# Designing a minibinder against a bacterial polyketide cyclase/dehydrase

This site on a bacterial polyketide cyclase/dehydrase poses a mixed chemical problem. Valines, leucines and a phenylalanine offer a nonpolar surface, lysines and aspartates lie among them, and a loop near the chain's end exposes backbone for hydrogen bonding. A binder has to cover the nonpolar groups without stranding the polar ones. All structures and outcomes here are model predictions, and experiments might show different effects on binding.

The target: MSKVSMSTRIDASANQVWKVLSDFNGIPVFVDAFEKSTMEGLGVGAVRSLTLKSGGPPIVEKLERIDELAKTLSYSIVTSPLPLKDYFSTVEVIDLGSGQCEVKWYSTFEPKDVPEAEAVKIVEGVYTGGFEGLKKLFGAKLLK

The starting binder, 63 residues long: MSRKRRRFLRALRRFLREVRRRYGRRIRIEVDIYLRESPDGDTYYVFAYDERGRSLSSFPYRT

Folding the sequences together gives this model.
């Protein structure tokens, strides 16, 4: 069982960041690698299909859990071109006070036809890109 | 009104119609809009949520 766990600090309130992260179909808004997402279903059991800007088959993922009070969301891969198997991931938003929060993003998976180190680097790259996207978003001007 | 803002407002209206189509025509929608300005173009980030603060949908719009 391979594991990745990463976190970052965001200069925005936990509520603001959770509103962004809890839209399961909204991940292309802040993750630049994705061109678009389409989703079937609502709530737990919903399946998103992510189109990569690089092309190729989509990453298809299922929403497994969402807890509005705890500000956690978990999902799994249904099908994917990535060399991963049994991928299960959780995103959590932790209030730090003073208009700041911490975003934790962690997963378990198995490498598929690649060394573990390669699978780990792929997942870390996705999480790094997502954190960079969140920082760009929350550095933008809120218009109301 | 600038050409870029007019195009964004049209995209926003289409987005809100789709949200109502998916979640019901009578829901109350609240919207947060962020703007990131850049020499290469501007990006609007749009987030829709219900009156309880639960996320409904979102989209980016790049000029």
């Amino acid at each position: 069982m391979s594991k990745v766990s990463m976190s970052t600090r965001i200069d925005a309130s936990a509520n603001q960041v959770w509103k962004v992260l809890s839209d399961f179909n909204g991940i292309p808004v802040f993750v630049d690698a994705f061109e678009k997402s389409t989703m079937e279903g609502l709530g737990v059991g919903a399946v998103r299909s992510l189109t990569l800007k690089s092309g190729g088959p989509p990453i298809v993922e299922k929403l497994e859990r969402i807890d509005e009070l705890a500000k956690t969301l978990s999902y799994s891969i249904v099908t994917s071109p990535l060399p991963l198997k049994d991928y299960f991931s959780t995103v959590e938003v932790i209030d730090l006070g003073s208009g700041q929060c911490e975003v934790k993003w962690y997963s378990t998976f198995e490498p598929k036809d690649v060394p573990e180190a390669e699978a780990v680097k792929i997942v870390e790259g996705v999480y790094t890109g997502g954190f960079e996207g969140l920082k760009k978003l929350f550095g933008a001007k809120l218009l109301k | 009104m600038s050409r870029k803002r007019r195009r964004f407002l049209r995209a926003l209206r289409r987005f809100l119609r789709e949200v109502r189509r998916r979640y019901g025509r009578r829901i109350r929608i609240e919207v947060d809009i962020y703007l990131r300005e850049s020499p290469d173009g501007d990006t609007y980030y749009v987030f829709a949520y219900d009156e309880r603060g639960r996320s409904l949908s979102s989209f980016p719009y790049r000029t």

The binder's first strand pairs with the backbone of target K141 and L143, its second lies against target V20, V29 and L137, and its third passes target D23. Each variant is built on the best design so far, the incumbent, and compared with it. Edits come in pairs, so their separate effects are generally unresolved.

## 1. R36M and S55V

With R36M and S55V, the variant ranks far lower. Binder R36 lies against target K136, while loop residue S55 hydrogen-bonds to target S22 and the K19 backbone. Methionine removes a charge, and valine replaces a hydroxyl with bulk that may suit this polar spot poorly. The variant cannot be placed reliably on the target.

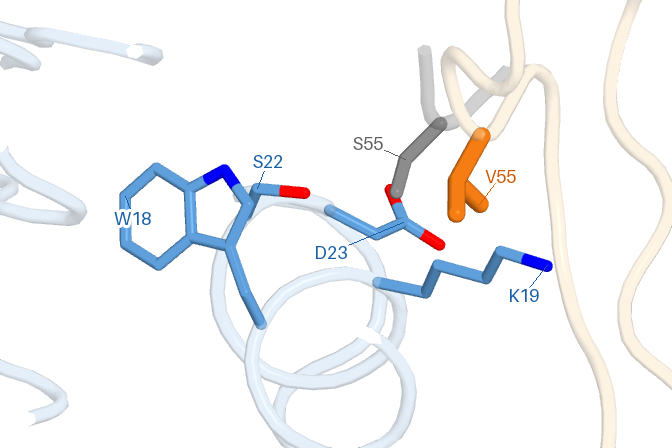
S55V beside target K19, S22 and D23, with the old side chain gray, the new one orange and target residues blue. Here and below, any dashes link polar atoms that lie close in one sampled model; the description keeps to bonds found in a majority of the models.

## 2. Y45L and F47I

Y45L with F47I gives much weaker predicted binding. Both binder rings, on the second strand, cover target V29 and L137, and F47 also reaches target V20. The replacements are hydrophobic but smaller and branched. No dependable pose emerges, which suggests that this patch needs shape as well as hydrophobicity.

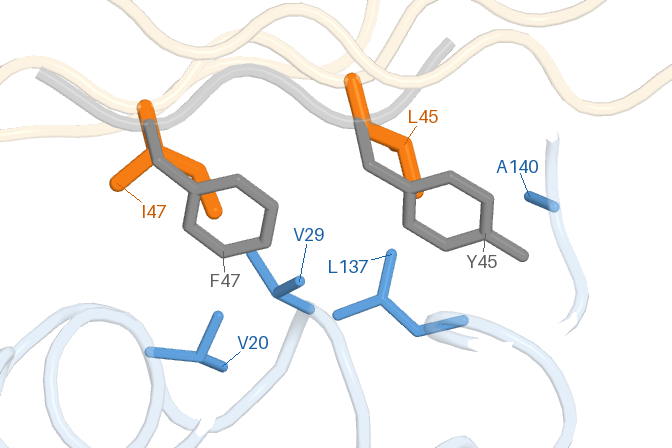
Y45L and F47I with target V20, V29 and L137.

## 3. I33E and Y45H

The I33E, Y45H variant is expected to be a weaker binder. Binder I33 pairs through its backbone with target L143. Glutamate could do likewise, but favors strands less and brings a charge, while histidine offers target V29 and L137 a smaller, more polar ring. Either might explain the uncertain docking.

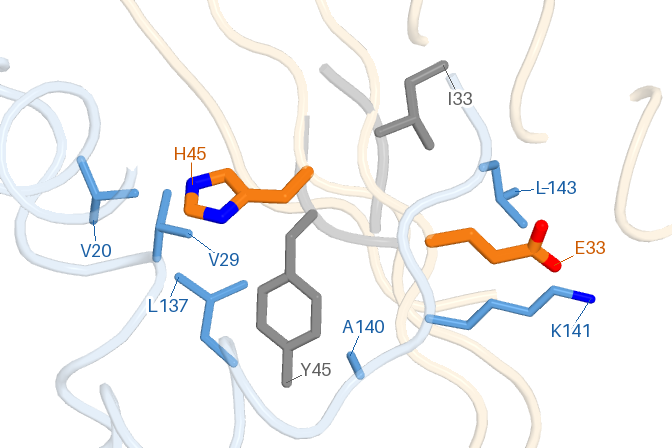
I33E and Y45H laid onto the earlier pose, with target V29, L137 and L143.

## 4. Y49N and S55T

Y49N and S55T together are far inferior by the score. Binder Y49, on the second strand, rests on target K19, and asparagine has little surface to offer a lysine's hydrocarbon stem. Threonine keeps the hydroxyl at binder position 55, though its methyl could crowd the loop. The new contacts are too uncertain to read.

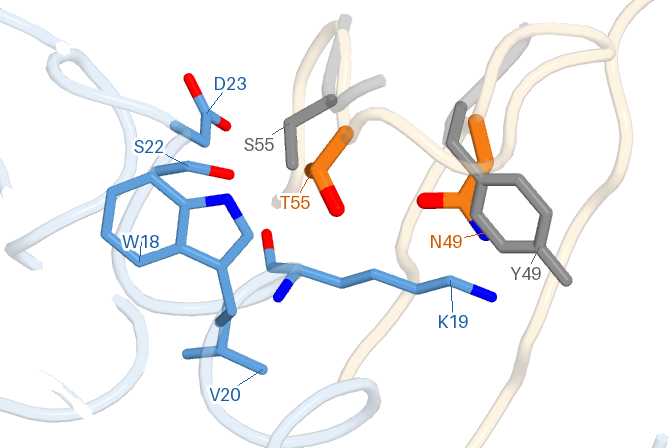
Y49N and S55T laid onto the earlier pose, with target K19, S22 and D23.

## 5. R22M and Y45I

The variant carrying R22M and Y45I is predicted to bind more weakly. From the binder's helix, R22 hydrogen-bonds to the backbone of target M39 and G41, which methionine's side chain cannot do. Isoleucine removes the ring over target V29 and L137, plausibly leaving them less covered. The binder's position is unresolved.

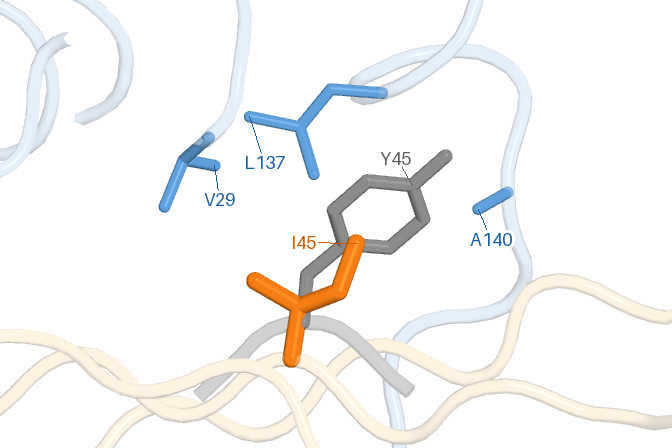
Y45I with target V29, L137 and A140.

## 6. Y34F and L35F

Making Y34F and L35F on the first strand yields a variant that ranks lower. Binder Y34 nestles against target L137, F138 and L142, while L35 pairs with the target K141 backbone and touches L143. One edit removes only a hydroxyl, and the other adds bulk that might disturb the pairing. No trustworthy complex is available to check this.

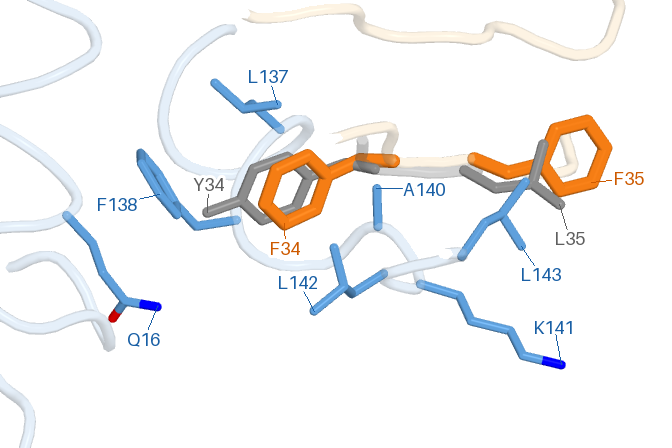
Y34F and L35F with target L137, F138, K141, L142 and L143.

## 7. R22Y and S55R

For R22Y plus S55R, predicted binding is weaker. Tyrosine could still lean on target L42, as binder R22 does, but is less able to bond to several backbone groups. Arginine at binder position 55 might pair with target D23, yet may be too long for the space near target K19. No clear binding mode appears.

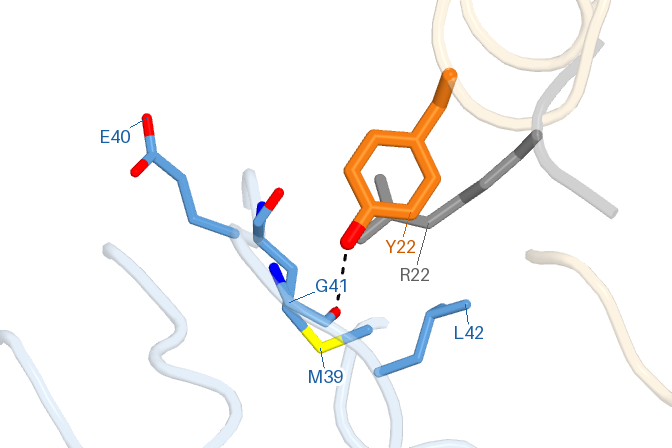
R22Y with target M39, G41 and L42.

## 8. I33L and Y34H

I33L with Y34H is inferior by the score. Leucine preserves the backbone groups that pair with target L143, but is less inclined to form a strand. Histidine brings polar nitrogens to target L137, F138 and L142, probably a poorer match than tyrosine's ring. Placement is again unreliable.

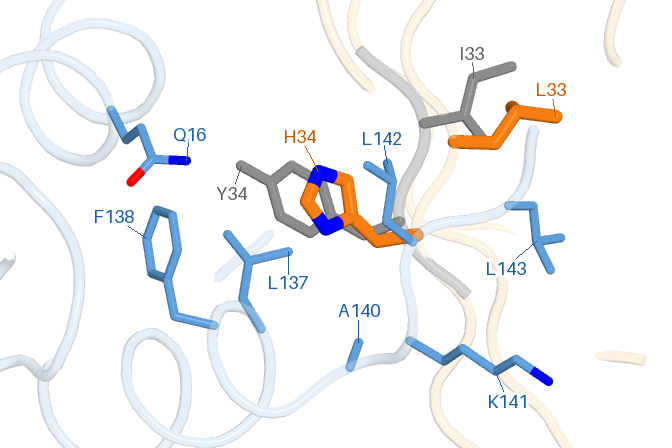
I33L and Y34H with target L137, F138, L142 and L143.

## 9. Y34F and S57R

Combining Y34F with S57R gives what is expected to be a weaker binder, with no settled pose. Binder S57, on the third strand, only grazes target D23, so arginine adds bulk and charge at the margin. Y34F has now lost with two different partners, hinting that the hydroxyl matters, although the contacts do not show why.

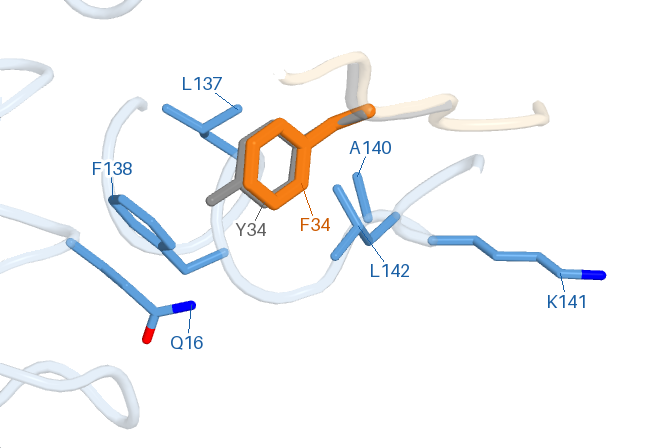
Y34F with target L137, F138 and L142.

## 10. Y23G and Y49F

The Y23G, Y49F variant ranks lower. Glycine removes the binder ring that touches target L42 and may destabilize the helix. Phenylalanine keeps a ring to lay against target K19, minus the hydroxyl. With the docking in doubt, the cause stays open, and the starting design remains the incumbent.

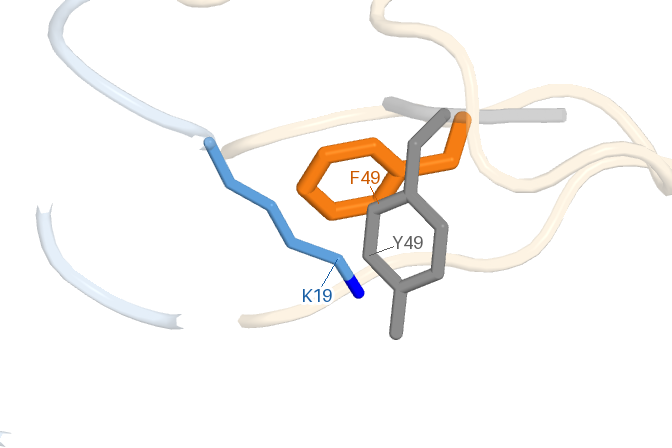
Y49F beside target K19.

## 11. Y23N and L35A

With Y23N and L35A, predicted binding is stronger. Binder N23 has no persistent target contact, while A35 keeps the backbone bond to target K141 and still touches L143. Binder R22 lets go of target G41 and L42, and binder S55 trades its bond to the target K19 backbone for one to D23. The helix's hold on target L42 thus seems dispensable, though the contacts do not clearly explain the gain. Both edits carry forward into the new incumbent.

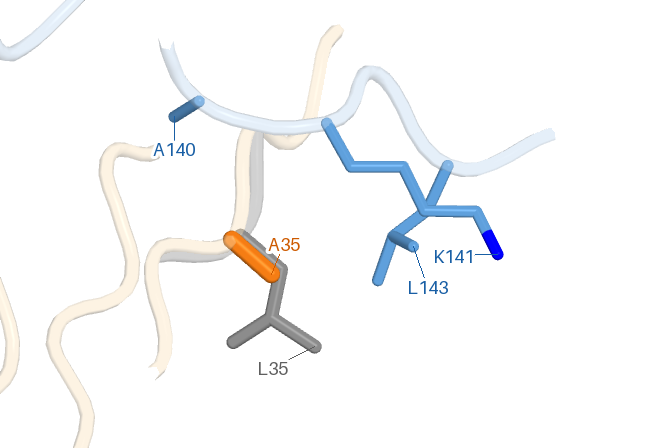
L35A with target A140, K141 and L143.

## 12. D32G and F47I

D32G and F47I produce a variant predicted to bind much more weakly. In the incumbent, binder D32 forms a salt bridge with target K19. Glycine removes it and may loosen the first strand, while isoleucine withdraws the ring from target V20, V29 and L137. F47I has now twice accompanied a large drop and an unresolved complex, suggesting that the ring matters.

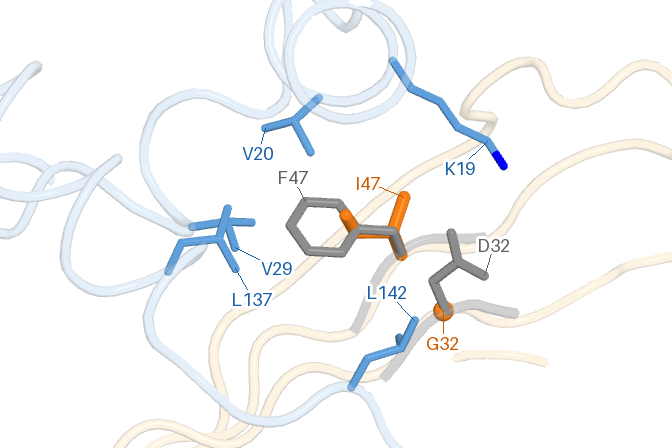
D32G and F47I laid onto the earlier pose, with target K19, V20, V29 and L137.

## 13. Y45H and F59A

Y45H paired with F59A ranks far lower, and no convincing pose is found. Histidine again makes the ring over target V29, L137 and now A140 smaller and more polar. Binder F59 merely brushes target V29, so any cost of alanine might lie within the binder's own fold.

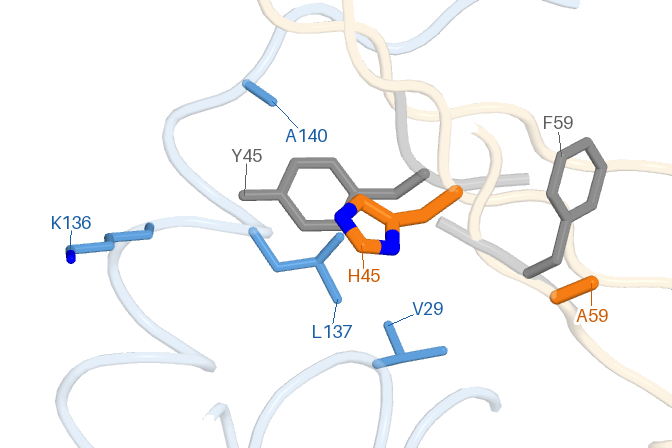
Y45H and F59A with target V29, L137 and A140.

## 14. I33V and R36Q

The I33V, R36Q variant is expected to be a much weaker binder. Valine trims a side chain that now touches target L143, and glutamine shortens and neutralizes the one lying along target K136 and A140. Lost packing may contribute, but with no reliable placement, the contacts cannot explain so large a drop from such modest edits.

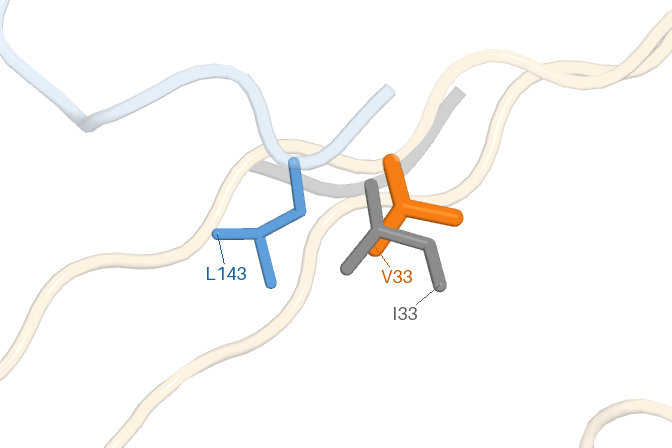
I33V beside target L143.

## 15. Y34S and Y45E

For Y34S with Y45E, predicted binding is far weaker. Both binder rings flank target L137. Serine would leave target F138 and L142 largely uncovered, and glutamate would press a charge against target V29 and A140. That mismatch probably explains why no well-defined complex is modelled.

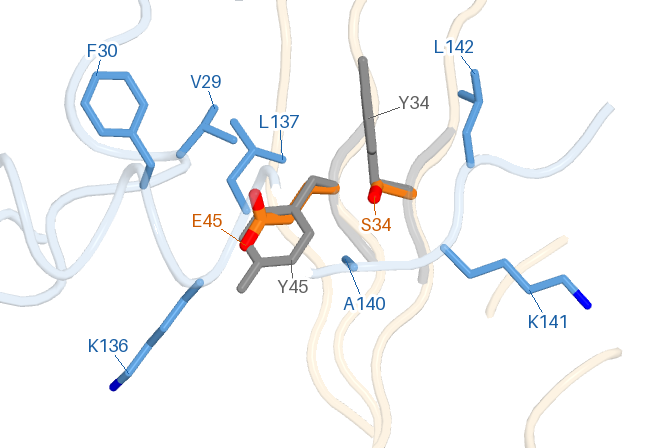
Y34S and Y45E laid onto the earlier pose, with target V29, L137, A140 and L142.

## 16. Y45F and P60K

Y45F together with P60K is superior by the score. Binder F45 retains tyrosine's contacts with target V29, L137 and A140, so the hydroxyl appears unnecessary. On the third strand, K60 touches target V29 as proline did and adds a salt bridge to target D32, despite the like charge of target K53 nearby. The bridge is a plausible source of the gain, though neither edit is isolated. This variant becomes the incumbent.

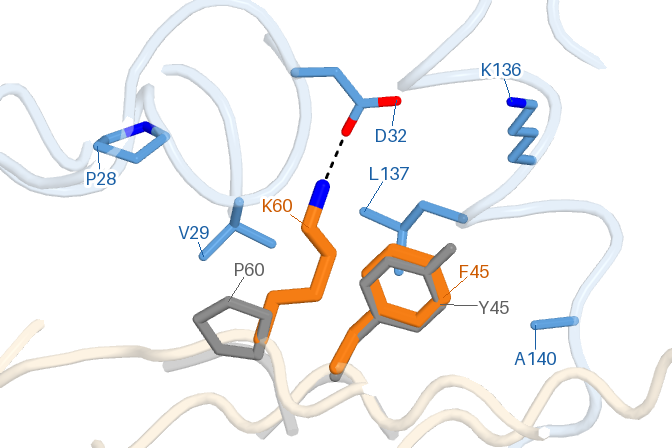
Y45F and P60K with target V29, D32, L137 and A140.

## 17. Y34W and K60L

With Y34W and K60L, the variant is predicted to bind far more weakly. Tryptophan may be too large for the niche formed by target L137, F138 and L142. Leucine could still touch target V29, but cannot form the salt bridge to target D32. The pose is too doubtful to separate these possibilities.

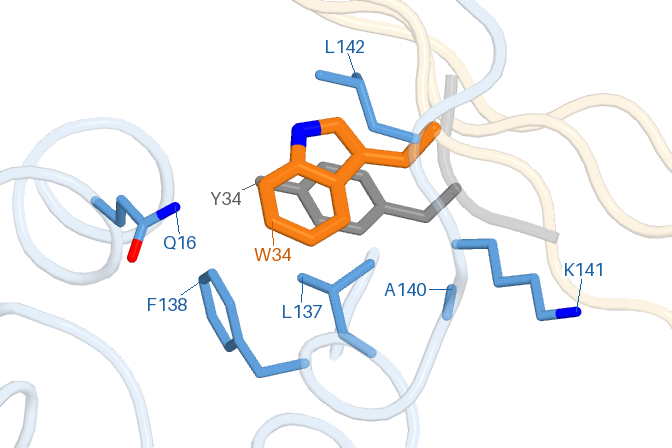
Y34W with target L137, F138 and L142.

## 18. D32N and R36L

The D32N, R36L variant ranks lower. Binder N32 gives up the salt bridge to target K19 and only skims target L142. Binder L36 loses arginine's contact with target K136 and just reaches A140. Leucine may be too short to lie along that lysine, though either edit could be responsible.

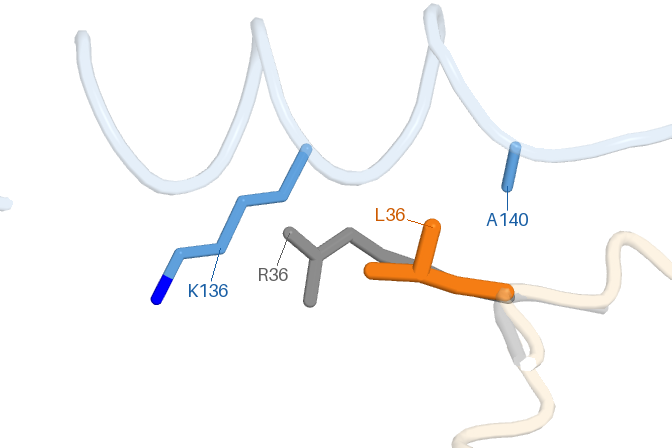
R36L with target K136 and A140.

## 19. D32V and A35L

D32V with A35L is expected to be a much stronger binder. Binder V32 also gives up the bridge to target K19 and lightly touches L142, so that bridge is not essential. The restored binder L35 keeps alanine's contacts with target K141 and L143. Binder Y34 shifts from target F138 to A140, and F45 gains target K136. Valine's preference for strands and leucine's larger surface may seat the sheet better. Both edits are kept.

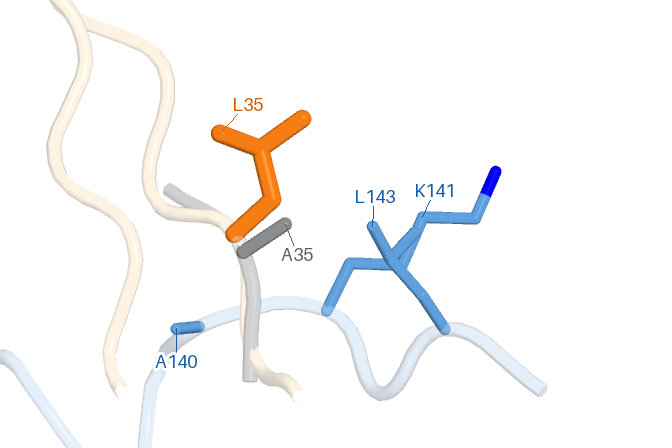
A35L with target A140, K141 and L143.

## What this target wants

The best design overall is variant 19: MSRKRRRFLRALRRFLREVRRRNGRRIRIEVVIYLRESPDGDTYFVFAYDERGRSLSSFKYRT

It carries Y23N, D32V, Y45F and P60K, with L35 back as it began. It ranks far higher than the start, and its interface is predicted with confidence.

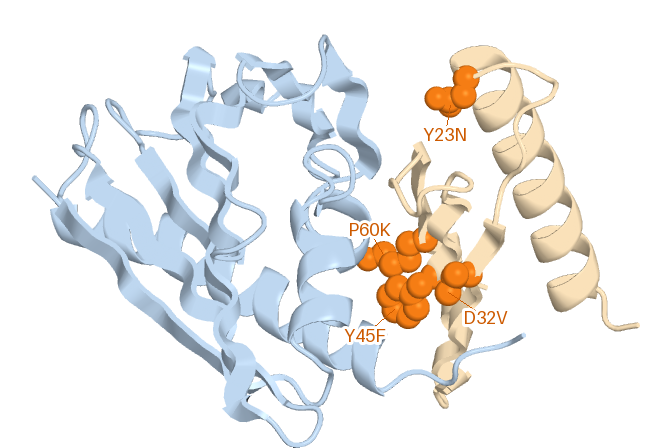
The final complex, target pale blue and binder pale orange, with side chains that differ from the start as orange spheres.

The predictions favor a binder strand that pairs with the backbone of target K141 and L143, with hydrophobic I33 and L35 against that leucine and valine at binder position 32. Around target L137 they favor aromatic rings: tyrosine at binder position 34, and phenylalanines at 45 and 47, with F47 extending to target V20 and V29.

At the rim, they favor long binder R36 along target K136, aromatic Y49 on target K19, small S55 beside target D23, and positive K60 facing target D32. The binder's helix need not grip target L42.

With the caution that every edit had a partner, the predictions argue against aliphatic or more polar replacements for the central rings, any of the tested substitutes for binder Y34, shorter neutral residues at 36, larger ones at 55, and glycine in the helix or pairing strand.